The starting design is a nanobody (VHH) of 118 residues, modeled against a C_GCAxxG_C_C family protein.

Target sequence: MSTISQKLYDTAFKYEENNGGCCQCVLGSVKTNLGNISDNLFQAATAMAGGVAASGNTCGACTGAILALGAFKGRDWENFSTSEGNDIKNEMTMVSRKILERFENEFGSFKCSEIQEKLLGKSYKMYVPEEKAAFLEAGGHGPDGCTRVVALAAKWVGEILEEEGLMK

Starting nanobody: QVQLVESGGGLVQAGGSLRLSCAASRSTSSINSMGWYRQAPGKQRELVADIKINGITLYADSVKGRFTIARDNAKNTAYLQMNSLKPEDTAVYYCNALVKTTYYEELWGQGTQVTVSS

Structure prediction before any mutation:
């Protein structure tokens, strides 16, 4: 019986609970359990937190999951302009839509502000310190807040990698 | 071909201690995580403890403060020190490892009986 997806869930949960940064927590869980996430990719994901630079847009856990999938298969630099590269881009776009479908089914959205509204009763302007403090007090990094969102996203990466035969 | 070799189980009185060991049969690759799951009769398998290549550890709530997991990367071996054992800890303990060569492989030990008498 495979435990890979549960390992990803548990590690991402711990990282979000302790550190925040939803995108980096998903990438970090994959990095820890599977590797294949470069230091530069992890670092570049810093500001995806709070729904793209704290704007309340696309959830960092969602973008982190999609970036993690891309680390396993994607159009590389050598194929940026080739038909083979275009085919890979189209394929991985369709695979990555499975992350969006999981977010829609579970949370009704993949936007940070809408997910916060569902889980916490309101959305927070994460770039405003007082609102970030209120988010945390409301349980934003508690077991039923964004911590669970991040953990599920990491679990879904594992499931999709296995389903698509991308565990390489 | 990598196999996990388990040792260290047995019968112990409540309050006692045991130390489980799990070694990869030979060094072949990156061992990304090593840990233990347990299964008591009539129950689902549950995580006990897991340790990642970067040293991060995870524990089931039921064993926190009593069990300690560690790994010796030079020997490709993980250890589970189980202290303050309770009858509820009675189960078969399965070593689990996630290894990467060209491909990811999840390895399971054959299982080690731990029995805690009152």
């Amino acid at each position: 019986m495979s435990t890979i997806s549960q390992k990803l869930y548990d590690t991402a949960f711990k990282y979000e609970e302790n550190n925040g940064g939803c995108c980096q927590c998903v990438l970090g869980s994959v990095k820890t359990n599977l590797g294949n996430i470069s230091d530069n990719l992890f670092q570049a994901a810093t500001a995806m937190a709070g729904g793209v630079a704290a704007s309340g847009n696309t959830c960092g856990a969602c973008t982190g999951a999609i970036l993690a999938l891309g680390a396993f298969k994607g159009r590389d630099w050598e194929n940026f302009s080739t038909s083979e590269g275009n085919d890979i881009k189209n394929e991985m776009t369709m695979v990555s839509r499975k992350i969006l479908e999981r977010f829609e089914n579970e949370f009704g959205s993949f936007k940070c502000s809408e997910i916060q509204e569902k889980l916490l009763g309101k959305s927070y302007k994460m770039y405003v310190p007082e609102e970030k403090a209120a988010f945390l007090e409301a349980g934003g990094h508690g077991p039923d807040g964004c911590t669970r969102v991040v953990a599920l996203a990491a679990k879904w990466v594992g499931e999709i990698l296995e389903e698509e035969g991308l565990m390489k | 071909q990598v196999q996990l070799v388990e040792s260290g189980g047995g019968l112990v009185q409540a309050g006692g201690s045991l130390r489980l060991s799990c070694a990869a049969s030979r060094s072949t690759s990156s061992i990304n995580s090593m840990g233990w799951y347990r299964q008591a009769p009539g129950k689902q398998r549950e995580l006990v403890a897991d340790i990642k290549i970067n040293g991060i550890t995870l524990y089931a709530d039921s064993v926190k403060g009593r069990f300690t997991i560690a790994r010796d990367n030079a020997k490709n071996t993980a250890y589970l020190q189980m202290n303050s054992l309770k009858p509820e800890d009675t189960a078969v303990y399965y070593c689990n490892a996630l290894v990467k060569t060209t491909y990811y492989e999840e390895l399971w030990g054959q299982g080690t009986q731990v029995t805690v008498s009152s």

Residues are numbered sequentially along each chain, not by an antibody scheme. All structures and effects described here come from computation, not experiment.

The nanobody sits across a largely helical face of the target. In CDR3, Y104 lies against the target's L34, F72, M167 and K168, while E106 hydrogen-bonds to the target's T3 and forms a salt bridge with its K7. CDR2 covers the target's D10, K14, Y15 and T32, and N32 of CDR1 meets the target's N33. Each candidate adds mutations to the incumbent, the best design so far, and is compared with it.

## Candidate 1: S33M, Y104L, E106Q

The S33M, Y104L, E106Q form of the binder is predicted to grip the target far less tightly. No reliable pose emerges, so only the old contacts can guide us. Binder S33 merely grazes the target's K7, but Y104 and E106 are deeply engaged. Leucine lacks the tyrosine hydroxyl that can reach the backbone of the target's L34, and glutamine lacks the charge that pairs with K7. Either loss could matter, and the starting design stays.

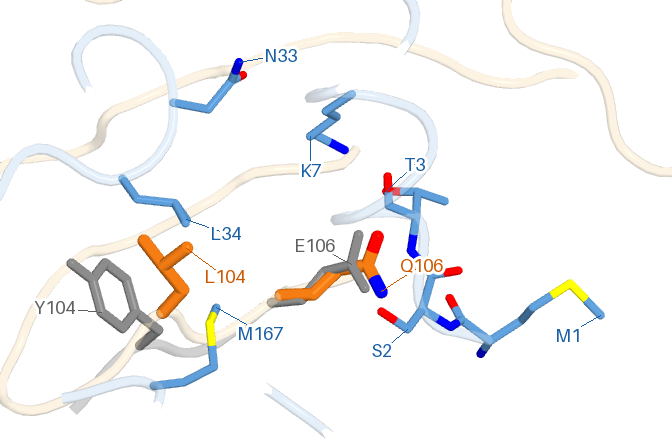
Y104L and E106Q laid onto the earlier pose near the target's T3, K7, L34 and M167, with old side chains gray, new ones orange and target residues blue. Throughout, dashed lines are the polar contacts of just the one model drawn; the text follows the consensus of the predictions, so the two can differ.

## Candidate 2: T102G, Y103E

What is modeled here is T102G with Y103E, and the pair appears to impair binding severely. The complex cannot be placed with confidence. Binder T102 only brushes the target's K168 and Y103 has no stable partner, so lost contacts do not explain the result. Added flexibility or negative charge may disturb CDR3. Neither mutation is kept.

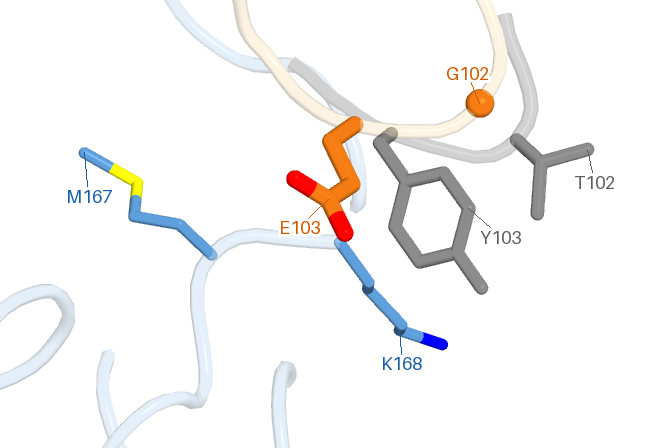
Y103E and T102G beside the target's M167 and K168.

## Candidate 3: N32L, K52A, L58I

N32L, K52A and L58I, applied to this binder, yield a tighter predicted binder. In CDR1, L32 trades a hydrogen bond to the backbone of the target's N33 for nonpolar contact with its L34. In CDR2, A52 gives up the lysine's bond to N33 and just reaches the target's T32, while I58 keeps the target's D10 but leaves K14.

The target's K7 also changes partners, losing binder Y37 and L98 but gaining a hydrogen bond from S33 and a salt bridge with D50. Removing a nearby positive charge at binder position 52 may encourage this, though no mutation is tested alone. The candidate becomes the incumbent.

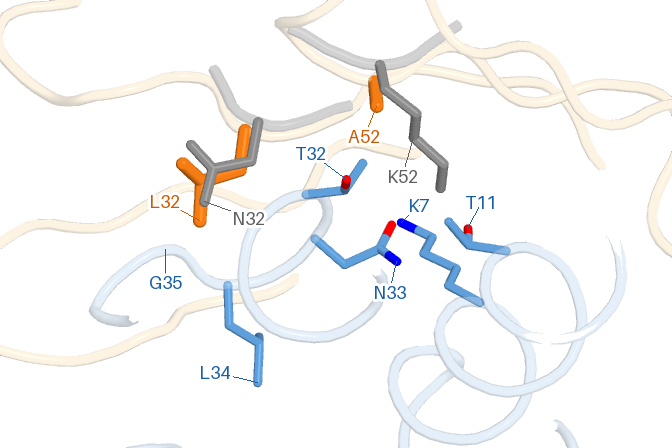
N32L and K52A near the target's K7, T32, N33 and L34.

## Candidate 4: T57R, Y104A

Once T57R and Y104A are in the sequence, affinity is expected to be much lower. No dependable pose is found. Binder T57 bonds to the target's K14 through its backbone, which arginine could also do, albeit with like charges close together. Alanine removes the whole ring that rests on the target's L34, F72, L166 and M167, which seems the greater loss. The incumbent stands.

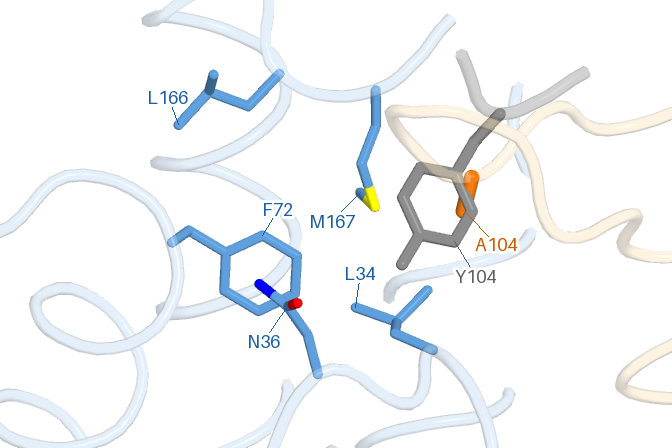
Y104A among the target's L34, F72, L166 and M167.

## Candidate 5: I56E, T102G

It is the I56E, T102G variant that is assessed here, and its computed binding is stronger than the incumbent's. Binder E56 retains contact with the target's Y15, reaches its T32 and forms a salt bridge with its K14. That charge pair is the likeliest source of the gain, since position 102 has no lasting contact before or after. Both mutations carry forward. Because glycine is tolerated here, Y103E becomes the main suspect in candidate 2.

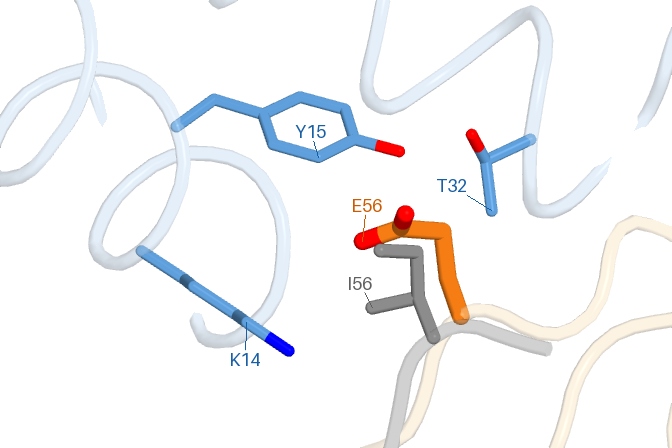
I56E beside the target's K14, Y15 and T32.

## Candidate 6: T57V, Y104K

Put simply, T57V and Y104K make this binder stick far less tightly in the model, with no trustworthy pose. Valine is close to threonine in size and could keep the backbone bond to the target's K14. Lysine, however, brings a flexible, charged chain to the greasy patch formed by the target's L34, F72 and L166, and is the more probable cause. Both are discarded.

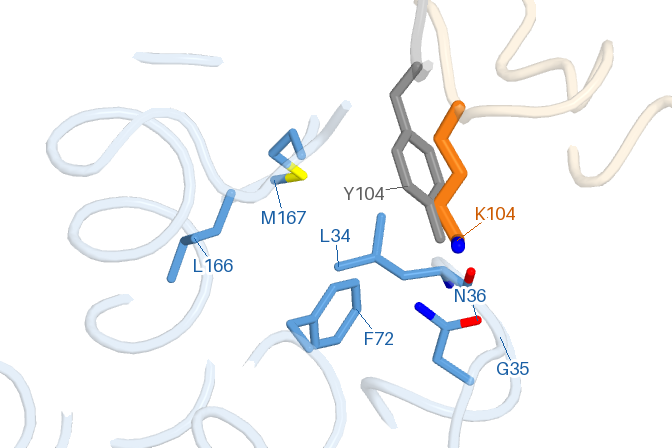
Y104K facing the target's L34, F72, L166 and M167.

## Candidate 7: D50S, Y104L

The D50S, Y104L form is predicted to hold the target much more weakly, and its placement is uncertain. Serine cannot replace the salt bridge between binder D50 and the target's K7. Leucine keeps position 104 hydrophobic but offers neither a flat ring nor a hydroxyl. With both sites altered, the blame cannot be divided. The incumbent is unchanged.

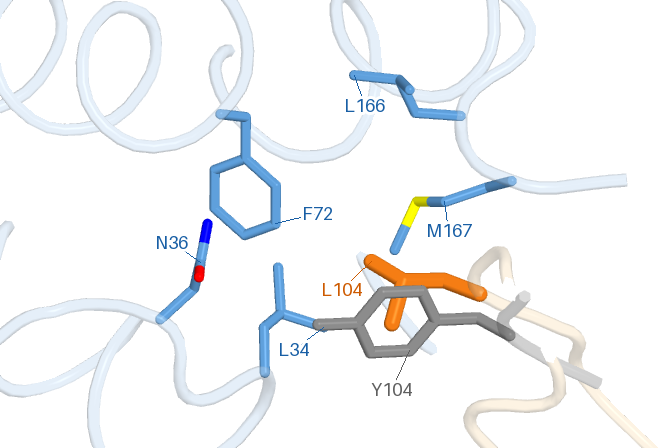
Y104L next to the target's L34, F72 and L166.

## Candidate 8: E56I, E106L

Here the model carries E56I and E106L, which appear to enhance binding. Restoring isoleucine at binder position 56 sacrifices the salt bridge with the target's K14 but keeps contact with its Y15. Binder E106, no longer paired with K7 in the incumbent, still hydrogen-bonds to the target's T3. Leucine exchanges those bonds for contact with both T3 and I4, plausibly a better use of that nonpolar surface.

The pose also shifts. Binder L32 and S33 gain contacts with the target's N33, while binder N54 loses a hydrogen bond to its T32. The benefit may therefore come partly from reseating the whole nanobody. This is the new incumbent.

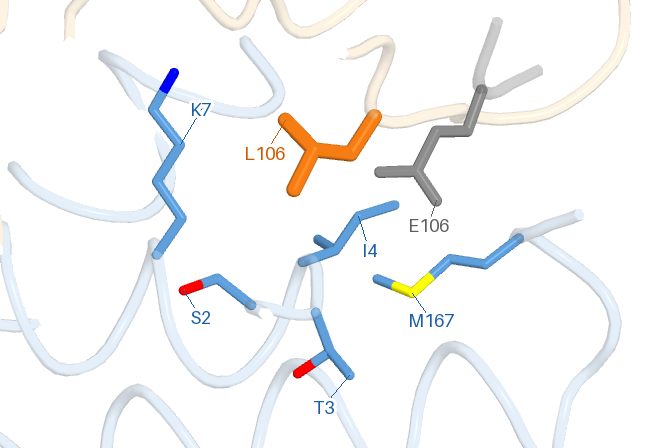
E106L near the target's T3, I4 and K7.

## Candidate 9: T28S, N54D, Y103Q

Applied together, T28S, N54D and Y103Q yield a binder computed to be tighter. Binder positions 28 and 54 make no persistent contact in either form. Y103 by now lies along the target's L166, M167 and K168. Glutamine preserves this fit and adds hydrogen bonds to the backbone of the target's G165 and M167, as its amide is well suited to do. Binder L98 also reaches the target's L34. The contacts point to Y103Q, without isolating it, and all three mutations are retained.

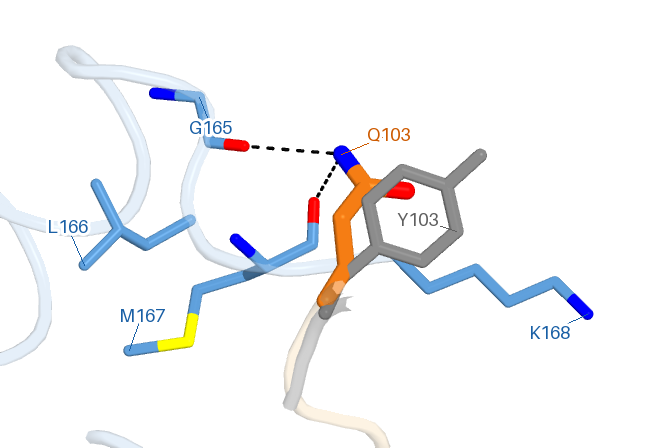
Y103Q along the target's G165, L166, M167 and K168.

## Candidate 10: L32K, Y59R

With L32K and Y59R in the sequence, predicted affinity is lower. Binder R59 keeps the tyrosine's backbone bond to the target's K14. Binder K32 still touches the target's N33 but loses L34, and binder Q103 loses its bonds to the target's backbone. This suggests that position 32 does better with a hydrophobic partner for L34. The incumbent remains.

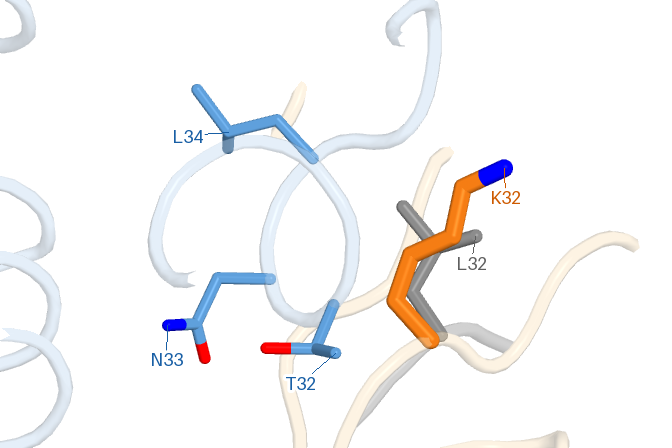
L32K beside the target's T32, N33 and L34.

## Candidate 11: A52H, L98W, L106W

The variant under assessment is A52H, L98W, L106W, and its modeled binding is far weaker than the incumbent's. It settles into no credible pose. Binder A52 already touches the target's T32, L98 fits against its I4, N33 and L34, and L106 against its T3 and I4. Each mutation forces a larger ring into an occupied space, so crowding is a reasonable inference. None is kept.

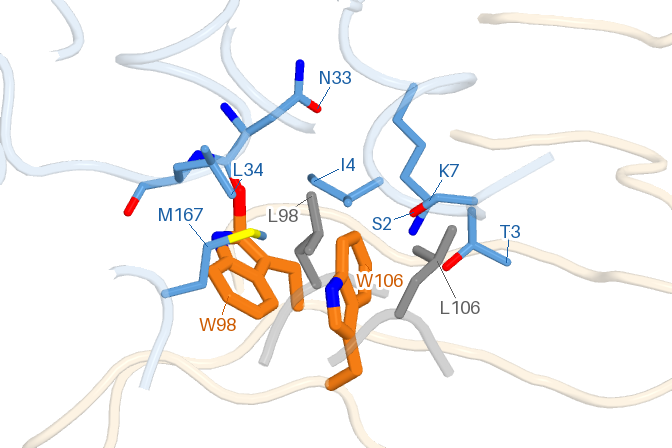
L98W and L106W near the target's T3, I4, N33 and L34.

## Candidate 12: I58M, Y104K

In short, I58M and Y104K are expected to make the binder stick much less tightly. The model offers no convincing arrangement. Methionine might fit the target's T11, K14 and Y15 less well than isoleucine does. However, Y104K now recurs in a large loss with a different companion, which strengthens the case against charge on the target's hydrophobic patch. The incumbent holds.

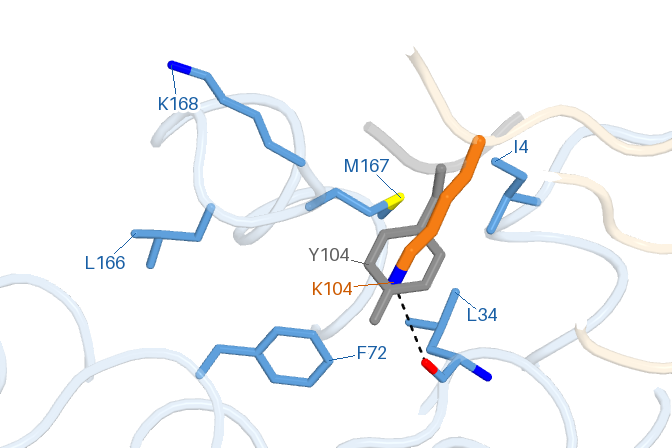
Y104K among the target's L34, F72, L166 and M167.

## Candidate 13: D50W, Y59Q, N96Q

The D50W, Y59Q, N96Q form grips the target far less tightly, according to the prediction. Binder W50 leans on the target's K7 but cannot pair with its charge, and Q59 loses the backbone bond to the target's K14. Binder Q96 still bonds to K7. The pose shifts, and binder S33 loses its bonds to the target's K7 and N33. New bonds from binder D54 to the target's Y15 and T32 evidently do not compensate, and the candidate is dropped.

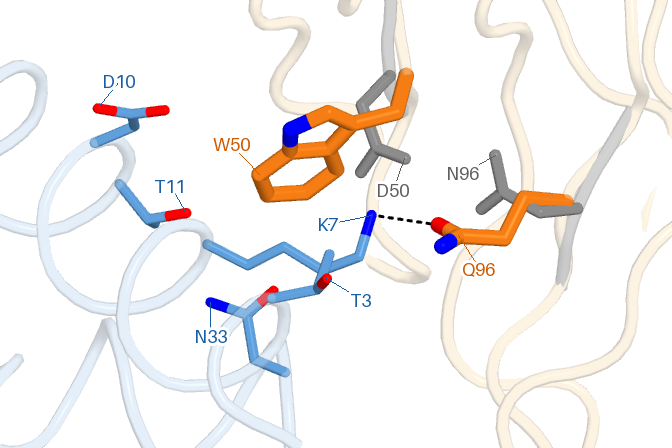
D50W and N96Q near the target's K7, D10 and T11, with the old binder laid onto the new pose.

## Candidate 14: A52K, T101S, Q103E

This model combines A52K, T101S and Q103E, and they appear to impair binding greatly. Binder K52 gains hydrogen bonds to the target's T11 and N33, but binder S33 loses N33. Position 101 stays clear of the interface. Binder E103 loses its hold on the target's G165 through K168, perhaps because a carboxylate cannot donate hydrogen bonds to backbone carbonyls as an amide can. This echoes candidate 2, although K52 may contribute. The incumbent stays.

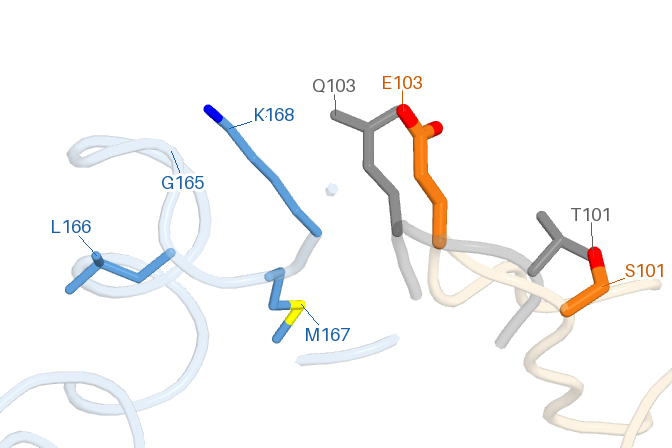
Q103E and T101S near the target's G165, L166, M167 and K168.

## Candidate 15: D50E, Y59K, Y104R

D50E, Y59K and Y104R, applied to the incumbent, yield a far looser predicted binder with no well-defined pose. Glutamate keeps the charge facing the target's K7 but changes its reach, and K59 puts positive charge near the target's K14. Arginine places another charge against the target's L34 and F72, probably the costliest change. The mutations are not adopted.

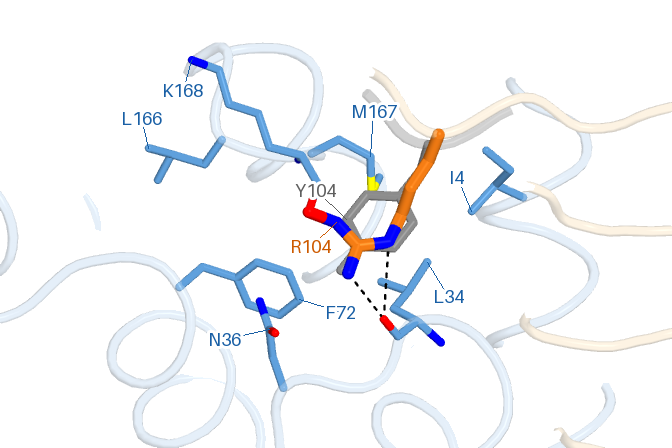
Y104R among the target's L34, F72, L166 and M167.

## What the target asks of a binder

The best design is candidate 9, which has a confidently modeled interface and is predicted to bind far better than the start. It carries T28S, N32L, K52A, N54D, L58I, T102G, Y103Q and E106L.

Final sequence: QVQLVESGGGLVQAGGSLRLSCAASRSSSSILSMGWYRQAPGKQRELVADIAIDGITIYADSVKGRFTIARDNAKNTAYLQMNSLKPEDTAVYYCNALVKTGQYELLWGQGTQVTVSS

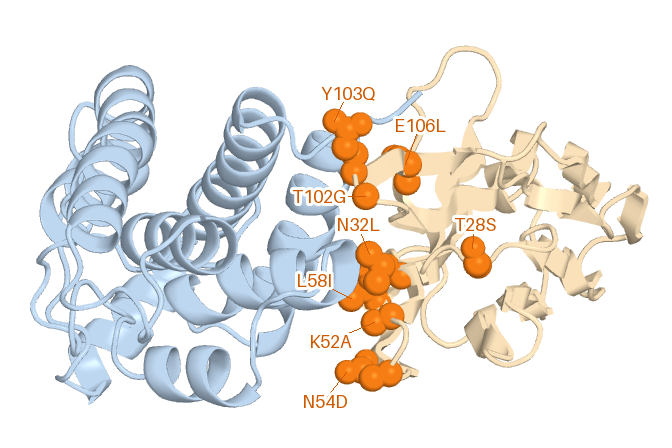
The final complex, with the target pale blue, the binder pale orange and side chains that differ from the start as orange spheres.

The predictions favor tyrosine at binder position 104, with its ring on the target's L34, F72, L166 and M167 and a hydrogen bond to the L34 backbone. Every candidate replacing it fares far worse, though always with other mutations present. Around it, they favor leucines at 32, 98 and 106 to cover the target's L34 and I4, and a neutral amide at 103 for the target's C-terminal backbone.

On the polar side, the favored design surrounds the target's K7 with binder D50, S33 and N96. It keeps position 52 small and places isoleucines at 56 and 58 against the target's Y15, although glutamate also serves at 56. The models argue against charge at 32 or 104, glutamate at 103, loss of the aspartate at 50, and bulky residues at 52, 98 and 106 together.